Researcher: How does an antibody grip a site made mostly of loops, with an acidic stretch in one part and tryptophan and prolines in others? The target is a double-stranded beta-helix domain-containing protein from Gordonia.

Target: MKITRSSIDTVKGPGDWFTGDVYIDAAAASPPPSRVSASLVHFMPGARTHWHRHPLSQTVFVTEGVGLCQRRGGPIEVIRPGDRVLFEADEEHWHGAAPTRLMVHLAINEGDDDHEVAQWLQPVTDEEYAQAPHEV

Starting Fv: VH: QVQLVQSGAEVKKPGASVKVSCKASGYTFTTYAIHWVRQAPGQGLEWMGYIKPKKDYIKYNEKFKGKATMTSDTSASTAYMELSSLRSDDTAVYYCARVSPDYRPAFAYWGQGTTVTVSS VL: DIVMTQSPSTLSASVGDRVTITCKASQSVMYNLAWYQQKPGKAPKLLISDAEYLVSGVPSRFSGSGSGTEFTLTISSLQPDDFATYFCQQYWIYPYTFGQGTKLEIK

A model of the two together, with the target as the first chain:
Amino acid sequence: MKITRSSIDTVKGPGDWFTGDVYIDAAAASPPPSRVSASLVHFMPGARTHWHRHPLSQTVFVTEGVGLCQRRGGPIEVIRPGDRVLFEADEEHWHGAAPTRLMVHLAINEGDDDHEVAQWLQPVTDEEYAQAPHEV
Amino acid sequence: QVQLVQSGAEVKKPGASVKVSCKASGYTFTTYAIHWVRQAPGQGLEWMGYIKPKKDYIKYNEKFKGKATMTSDTSASTAYMELSSLRSDDTAVYYCARVSPDYRPAFAYWGQGTTVTVSS
Amino acid sequence: DIVMTQSPSTLSASVGDRVTITCKASQSVMYNLAWYQQKPGKAPKLLISDAEYLVSGVPSRFSGSGSGTEFTLTISSLQPDDFATYFCQQYWIYPYTFGQGTKLEIK
């Protein structure tokens, strides 16, 4: 049994993965040979991931605020605390905070045989992001 | 049992090119990326990038873009790294390496290394 | 890039000593840290993955600890076979980066 206390140090998410200010706390890392990891991800208003895909899957569980997500070719969906999103293997998508609200979610990722969890693509442009539902 | 066997030492003049090979055995070659790591004399280790043979997908450390070209030959279970426009500061031991599914993306398997010496 | 800084650069110790090598990251890498042993003329050998998980076949006198920005490798009772250079490596963010190494010399 390993207890990880609440984080004392915040890790800023890299610009290669995110637009805007995003902060990451490790929530769990299963010991080898497990490839499951979990993080608590804090999106400041307007911040979001780049477009990306997972070799297996990602589950996002919203804990605070108002979020947005979109699969390639689909509409932007609003997500709220208690909502859970499964992004399927190889599905291109993004997620982030609403324009004026922060969003926090737990992310659960499964790594492939190389322990890769994501392939990061292009940033979500301001034009793409602006297509969000008006009443967020 | 997983093995990575590299080509032999090379001595080159500045401006030349060199192609290092890494032959894999003991596993399905297309399942895992092959990473390249260099070690210059008196310096630490530097990650150069990887190639995923199945998808022909390559990720370079930006420091080595334009210097290194990674390729693979699936029929020969072999990864290659070519260094172009060699300079004396390219003198190093070059390793290929692979992760294990039993550990996070730490390198559990290493080739024996290929010494590349660039001298006039 | 995340800079990994090891200390000390060189460590002299006697057989049976407890030794500790420290690795500091310029920003948090969470638990995404490995330790390697390298003997002259040989490829690195993986000792520890994920900061603290001992690789199968590595002697139990080796242990790792830490998270975030500070990590240690400990050898509880130094043996003659432990003469080598030790490297830490982060694999949180590309490019993966290594510490500059710690050379462990047996007195």
């Amino acid at each position: 049994m390993k207890i990880t206390r609440s984080s004392i140090d915040t890790v800023k998410g890299p610009g290669d993965w995110f637009t805007g200010d995003v902060y990451i706390d490790a929530a769990a890392a299963s010991p080898p040979p497990s490839r499951v990891s979990a993080s608590l991800v804090h999106f400041m208003p307007g911040a979001r991931t780049h477009w990306h895909r997972h070799p297996l899957s990602q589950t996002v569980f919203v804990t605070e605020g108002v979020g947005l997500c979109q699969r390639r070719g689909g509409p932007i969906e609003v997500i709220r605390p208690g909502d859970r999103v499964l992004f399927e293997a190889d599905e291109e998508h993004w997620h982030g905070a609403a324009p004026t609200r922060l969003m926090v979610h737990l992310a659960i990722n499964e790594g492939d045989d190389d322990h890769e969890v994501a392939q990061w693509l292009q940033p979500v442009t301001d034009e793409e992001y602006a297509q969000a539902p008006h009443e967020v | 049992q997983v093995q990575l066997v590299q080509s032999g030492a090379e001595v080159k003049k500045p401006g030349a090119s060199v192609k290092v090979s890494c032959k894999a055995s003991g596993y399905t070659f297309t399942t895992y990326a092959i990473h390249w790591v260099r070690q210059a004399p008196g310096q630490g280790l530097e990650w150069m990038g990887y190639i995923k043979p199945k998808k022909d997908y390559i990720k370079y450390n930006e420091k080595f873009k334009g210097k290194a070209t990674m390729t693979s030959d699936t029929s020969a279970s072999t990864a290659y790294m070519e260094l172009s426009s060699l300079r004396s500061d390219d003198t190093a031991v070059y390793y290929c390496a692979r992760v294990s599914p039993d550990y996070r993306p730490a390198f559990a398997y290493w080739g024996q290394g290929t010494t590349v010496t660039v001298s006039s | 890039d995340i800079v990994m800084t090891q200390s000390p650069s060189t460590l002299s110790a006697s057989v049976g000593d407890r030794v500790t090598i420290t690795c500091k990251a310029s920003q948090s890498v969470m638990y995404n840290l490995a330790w390697y042993q390298q003997k002259p003329g040989k490829a690195p050998k993986l000792l520890i993955s994920d900061a603290e998980y001992l690789v199968s076949g590595v002697p139990s006198r080796f242990s790792g600890s830490g998270s975030g920005t500070e990590f240690t490798l400990t050898i509880s009772s130094l043996q003659p076979d432990d003469f080598a250079t030790y490297f830490c490596q982060q694999y949180w963010i590309y490019p993966y980066t290594f510490g500059q190494g710690t050379k462990l010399e047996i007195k």

Modeller: It has both polar and nonpolar surfaces to match. All structures and outcomes here are computed predictions and may not reflect real binding. Numbering is sequential along each chain; binder residues are marked heavy or light, and the others are the target's.

Researcher: Heavy K52 forms a salt bridge with D112, and heavy P101 a backbone hydrogen bond with H115. Is a variant with heavy K52Y and P101Y stronger than the start?

Modeller: No, it is predicted to be far weaker, with no reliable placement on the target. Lost charge or added bulk could be responsible.

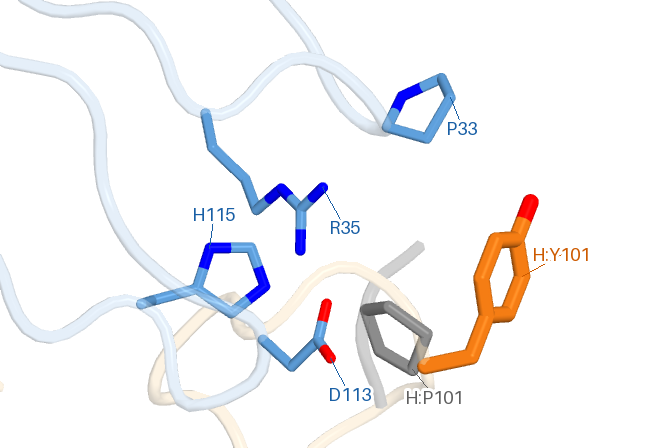
Heavy P101Y overlaid on the earlier pose near R35 and H115, with the old side chain gray, the new orange and target residues blue. Here and below, any dashes link polar atoms that lie close in one sampled model; the text follows the consensus of the predictions, so the two can differ.

Researcher: Heavy K55 grazes D90, heavy P105 rests on H115, and light W92 and I93 meet W17, the latter also P14. What happens with heavy K55Y and P105K plus light W92F and I93L?

Modeller: Predicted binding is roughly unchanged, so the start remains the current lead. Heavy K105 adds a salt bridge to E116, heavy Y55 has no lasting contact, and both new light residues touch P14 and W17. Gains and losses may cancel.

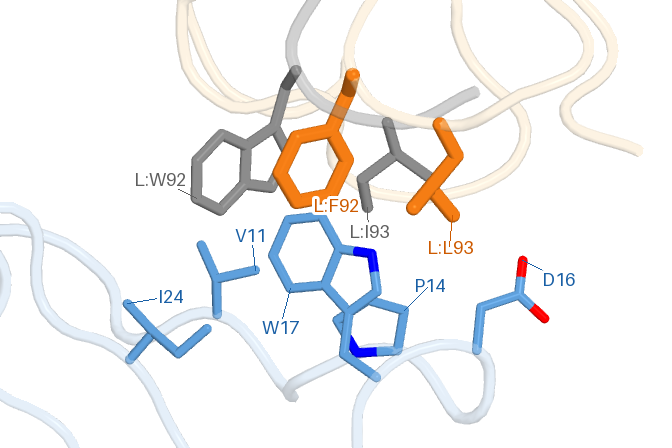
Light I93L and W92F near P14 and W17.

Researcher: Heavy Y103 has a backbone hydrogen bond to H115, and light M30 lies against V11, I24 and A26. Do heavy Y103R and light M30L make a better or worse binder?

Modeller: A far worse one in the prediction, with no dependable pose. The aromatic ring or the flexible methionine may be needed for fit.

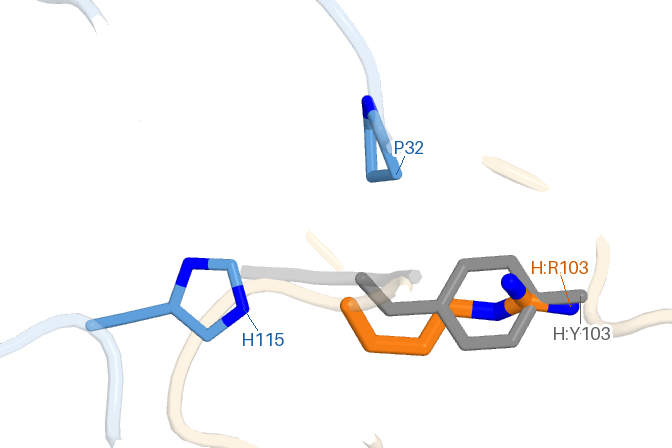
Heavy Y103R near P32 and H115.

Researcher: Suppose heavy Y50N and P101D replace residues that brush E116 and bond to H115, respectively. Is the binder poorer?

Modeller: Yes, it is expected to be much poorer, and its placement is uncertain. Losing the tyrosine may remove support, or the short aspartate may sit badly near D113.

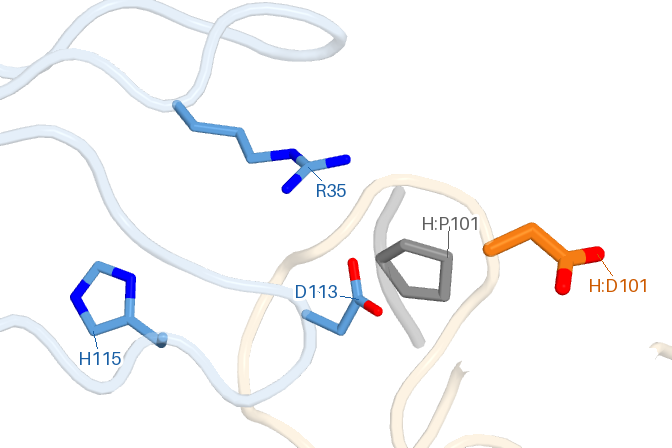
Heavy P101D near R35, D113 and H115.

Researcher: Light Y31 has no stable contact, light D50 grazes P32, light Y53 covers P31 and P32, and light Y94 hydrogen-bonds to E116. Is a variant with light Y31F, D50R, Y53H and Y94E stronger?

Modeller: No, far weaker as modelled, without a clear pose. Glutamate facing E116 could be repelled, though no mutation is isolated.

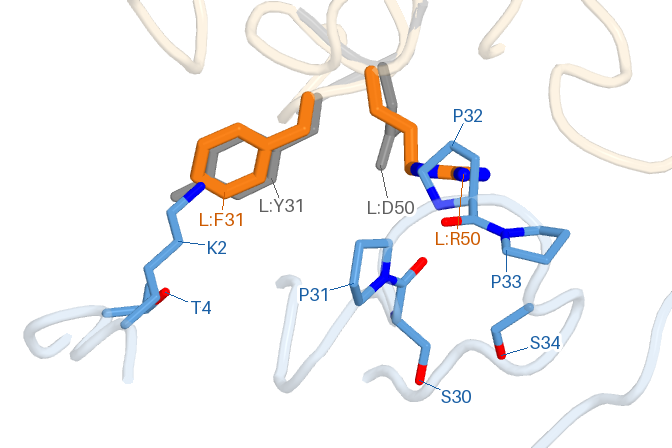
Light D50R and Y31F overlaid on the earlier pose near K2, P31 and P32.

Researcher: Heavy A33 makes a backbone hydrogen bond to D114, and heavy K52 pairs with D112. What happens with heavy A33Q and K52I?

Modeller: Predicted binding gets much weaker, and no convincing arrangement emerges. Isoleucine cannot form the salt bridge, and glutamine may crowd the acidic loop.

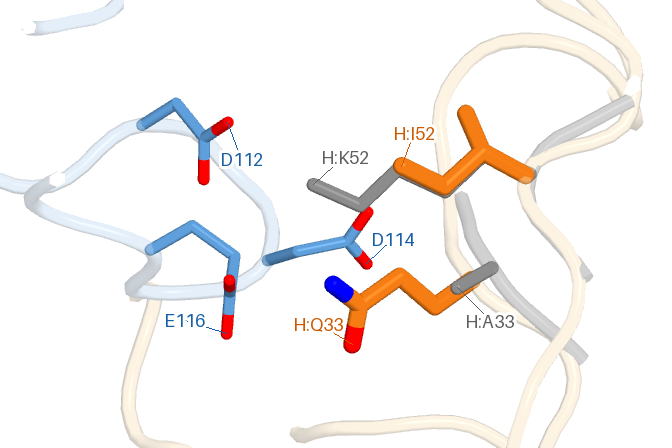
Heavy A33Q and K52I overlaid on the earlier pose near D112, D114 and E116.

Researcher: Light M30 sits on the V11 patch, and light Y53 on P31 and P32. Are light M30R and Y53R better or worse?

Modeller: Far worse by prediction, with the pose unresolved. Both put charge against nonpolar surfaces, which probably costs packing.

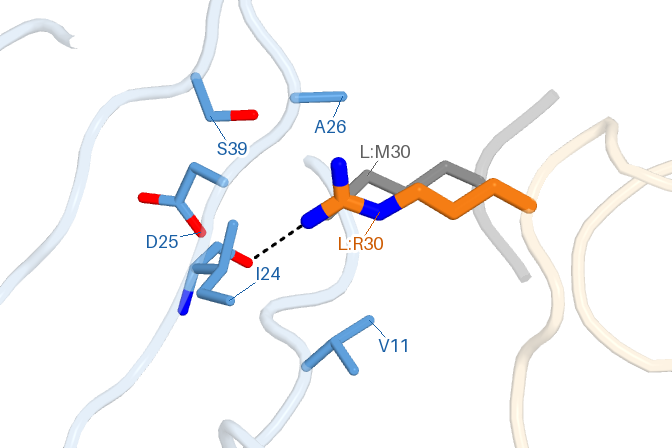
Light M30R near V11, I24 and A26.

Researcher: Heavy Y32 touches D113, heavy S100 has a backbone bond to H115, heavy D102 meets P33, and light D50 skims P32. Suppose we have heavy Y32H, S100V and D102A with light D50L. Is binding poorer?

Modeller: Yes, computed binding is far poorer. There are no trustworthy contacts to explain it, though branched valine might distort the loop holding H115.

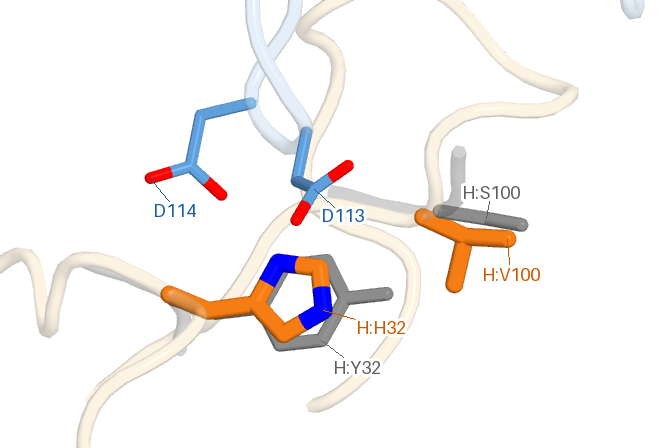
Heavy Y32H and S100V near D113 and D114.

Researcher: Heavy K52 pairs with D112, and light Y94 bonds to E116. Is the heavy K52L, light Y94K variant stronger?

Modeller: No, it is predicted to be weaker and has no settled pose. A new lysine apparently cannot make up for removing two polar contacts.

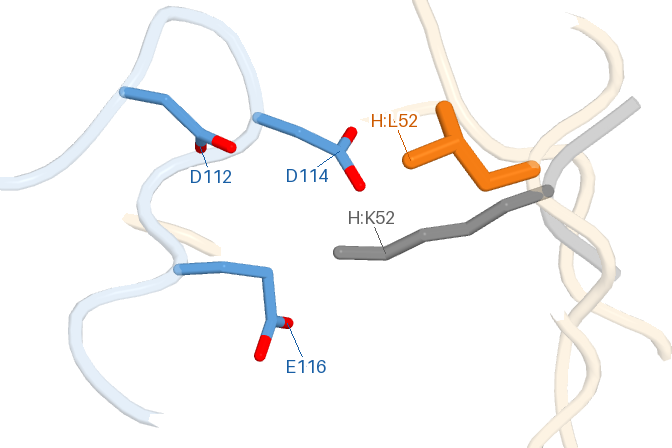
Heavy K52L near D112, D114 and E116.

Researcher: Heavy P101 bonds to H115 and light E52 pairs with K2, while heavy F107 and light Y31 lack steady contacts. What happens with heavy P101L and F107L plus light Y31D and E52D?

Modeller: Modelled binding gets weaker, so the start is still the current lead. The uncertain pose leaves the cause open, though a shorter acid might reach K2 less easily.

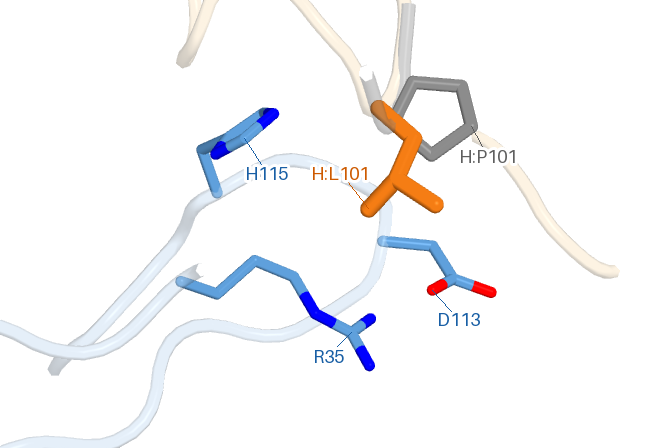
Heavy P101L near R35, D113 and H115.

Researcher: Heavy Y32 lies against D113, and light W92 against W17. Do heavy Y32H and light W92F make a better or worse binder?

Modeller: A better one by prediction, and it becomes the current lead. Heavy H32 keeps D113 and adds a hydrogen bond to D114, light F92 keeps W17, and heavy T31 loses D113. The new bond may explain the gain, but neither mutation appears alone.

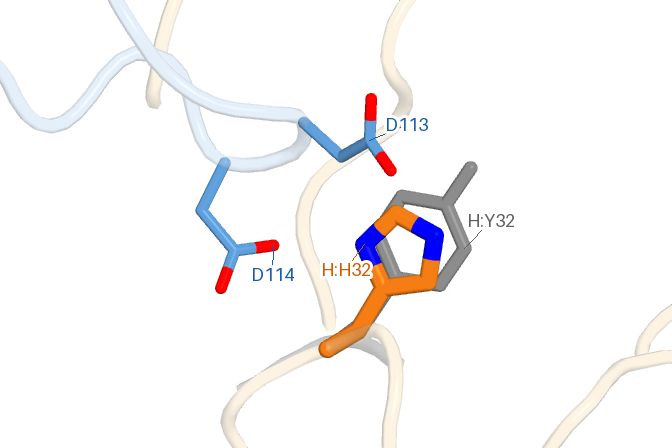
Heavy Y32H near D113 and D114.

Researcher: In this lead, light Y31 has no regular partner and light Y53 only brushes P31. Suppose we add light Y31H and Y53L. Is binding poorer?

Modeller: No, it is expected to be about as good, and the lead stays. Light L53 rests on P32, light H31 remains free, and heavy Y57 meets Q119. These contacts seem to add little.

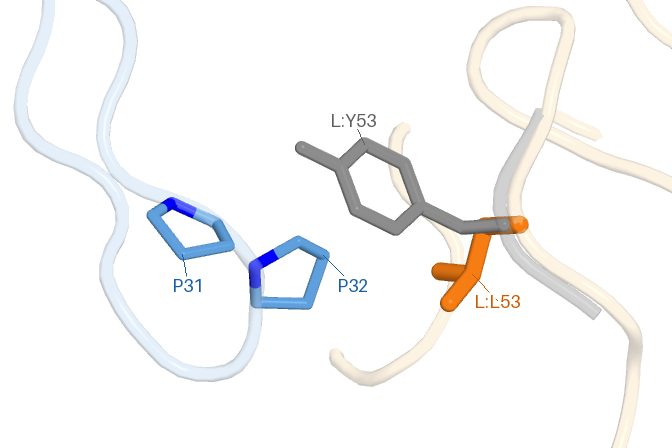
Light Y53L near P31 and P32.

Researcher: Heavy P101 bonds to H115, and heavy R104 to the backbone of S30. Is a variant stronger with heavy P101E and R104G, plus light Y31K and Y53L at those same peripheral positions?

Modeller: Yes, stronger as modelled, and all four join the current lead. Heavy E101 keeps the backbone bond, heavy G104 grazes H115, and heavy K52 gains a salt bridge to E116. Neither new light residue makes lasting contact. Glycine may let the loop settle differently, though the credit cannot be divided.

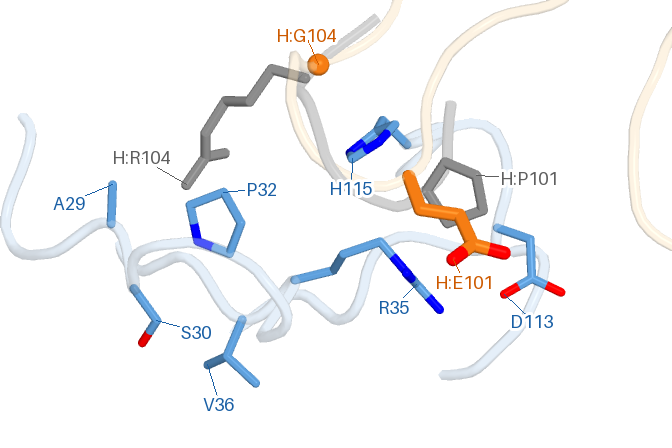
Heavy R104G and P101E near S30, R35 and H115.

Researcher: Heavy A106 has no consistent contact, and light I93 touches P14, D16 and W17. What happens with heavy A106G and light I93L?

Modeller: Predicted binding improves, and both are kept. Light L93 holds P14 and W17. Elsewhere, heavy V99 gains H115, heavy E101 a backbone bond to R35, and light L53 contact with P32. Added flexibility from glycine might allow this, or leucine may fit better.

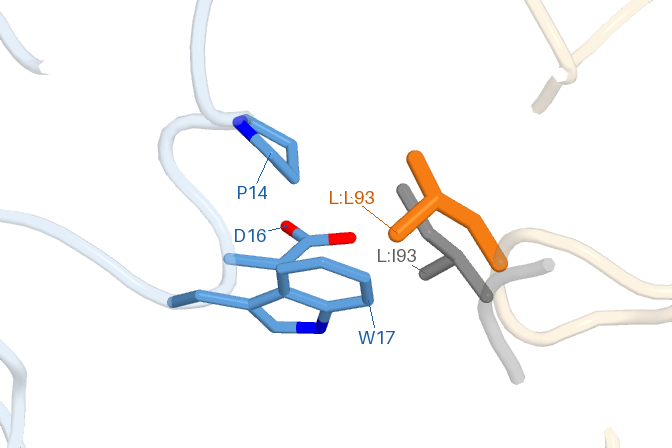
Light I93L near P14, D16 and W17.

Researcher: Heavy V99 nestles against D114 and H115, and light Y94 bonds to E116. Are heavy V99Y and light Y94R better or worse?

Modeller: Far worse in the prediction. Heavy Y99 loses H115, light R94 hardly reaches E116, heavy H32 loses its bond to the D113 backbone, and heavy D102 leaves P32. The bulky tyrosine may displace the acidic loop, and arginine's charge apparently does not compensate.

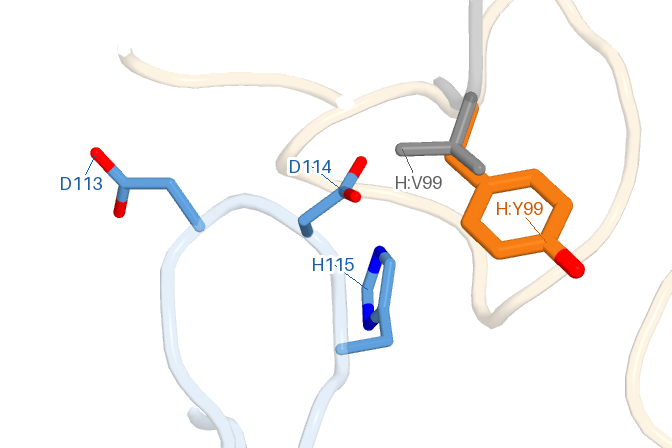
Heavy V99Y near D113, D114 and H115.

Researcher: Which design is best overall?

Modeller: The one carrying heavy Y32H, P101E, R104G and A106G with light Y31K, Y53L, W92F and I93L. It is predicted to bind far better than the start, with moderate confidence in its interface.

Final Fv: VH: QVQLVQSGAEVKKPGASVKVSCKASGYTFTTHAIHWVRQAPGQGLEWMGYIKPKKDYIKYNEKFKGKATMTSDTSASTAYMELSSLRSDDTAVYYCARVSEDYGPGFAYWGQGTTVTVSS VL: DIVMTQSPSTLSASVGDRVTITCKASQSVMKNLAWYQQKPGKAPKLLISDAELLVSGVPSRFSGSGSGTEFTLTISSLQPDDFATYFCQQYFLYPYTFGQGTKLEIK

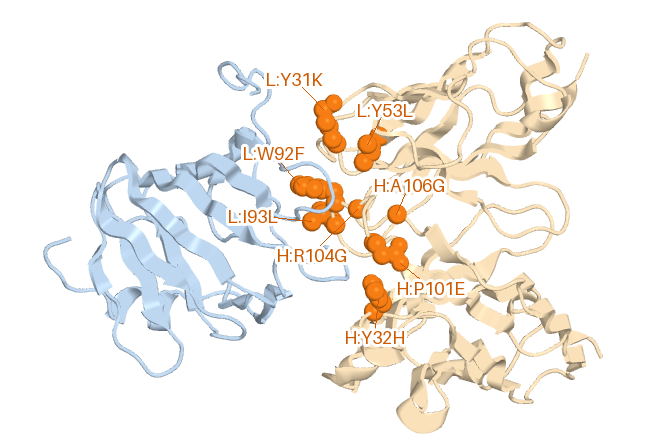
The final complex, with the target pale blue, the binder pale orange and side chains that differ from the start as orange spheres.

Researcher: What does this target want from a binder?

Modeller: The predictions favor polar partners for its acidic loop: histidine at heavy 32 for D113, and lysine at heavy 52 with tyrosines at heavy 50 and light 94 for E116. Compact heavy A33, V99 and S100 hold D114 and H115, perhaps helped by glycines at heavy 104 and 106. Heavy 101 makes backbone bonds and accepts proline or glutamate, although variants with tyrosine, aspartate or leucine there fare worse. Nonpolar light M30, L53, F92 and L93 cover V11, P32, W17 and P14.

The predictions argue against removing heavy K52, putting either charge at light 94, enlarging heavy 33 or 99, and placing arginine on the nonpolar patches. Since every variant combines mutations, each of these preferences is an inference.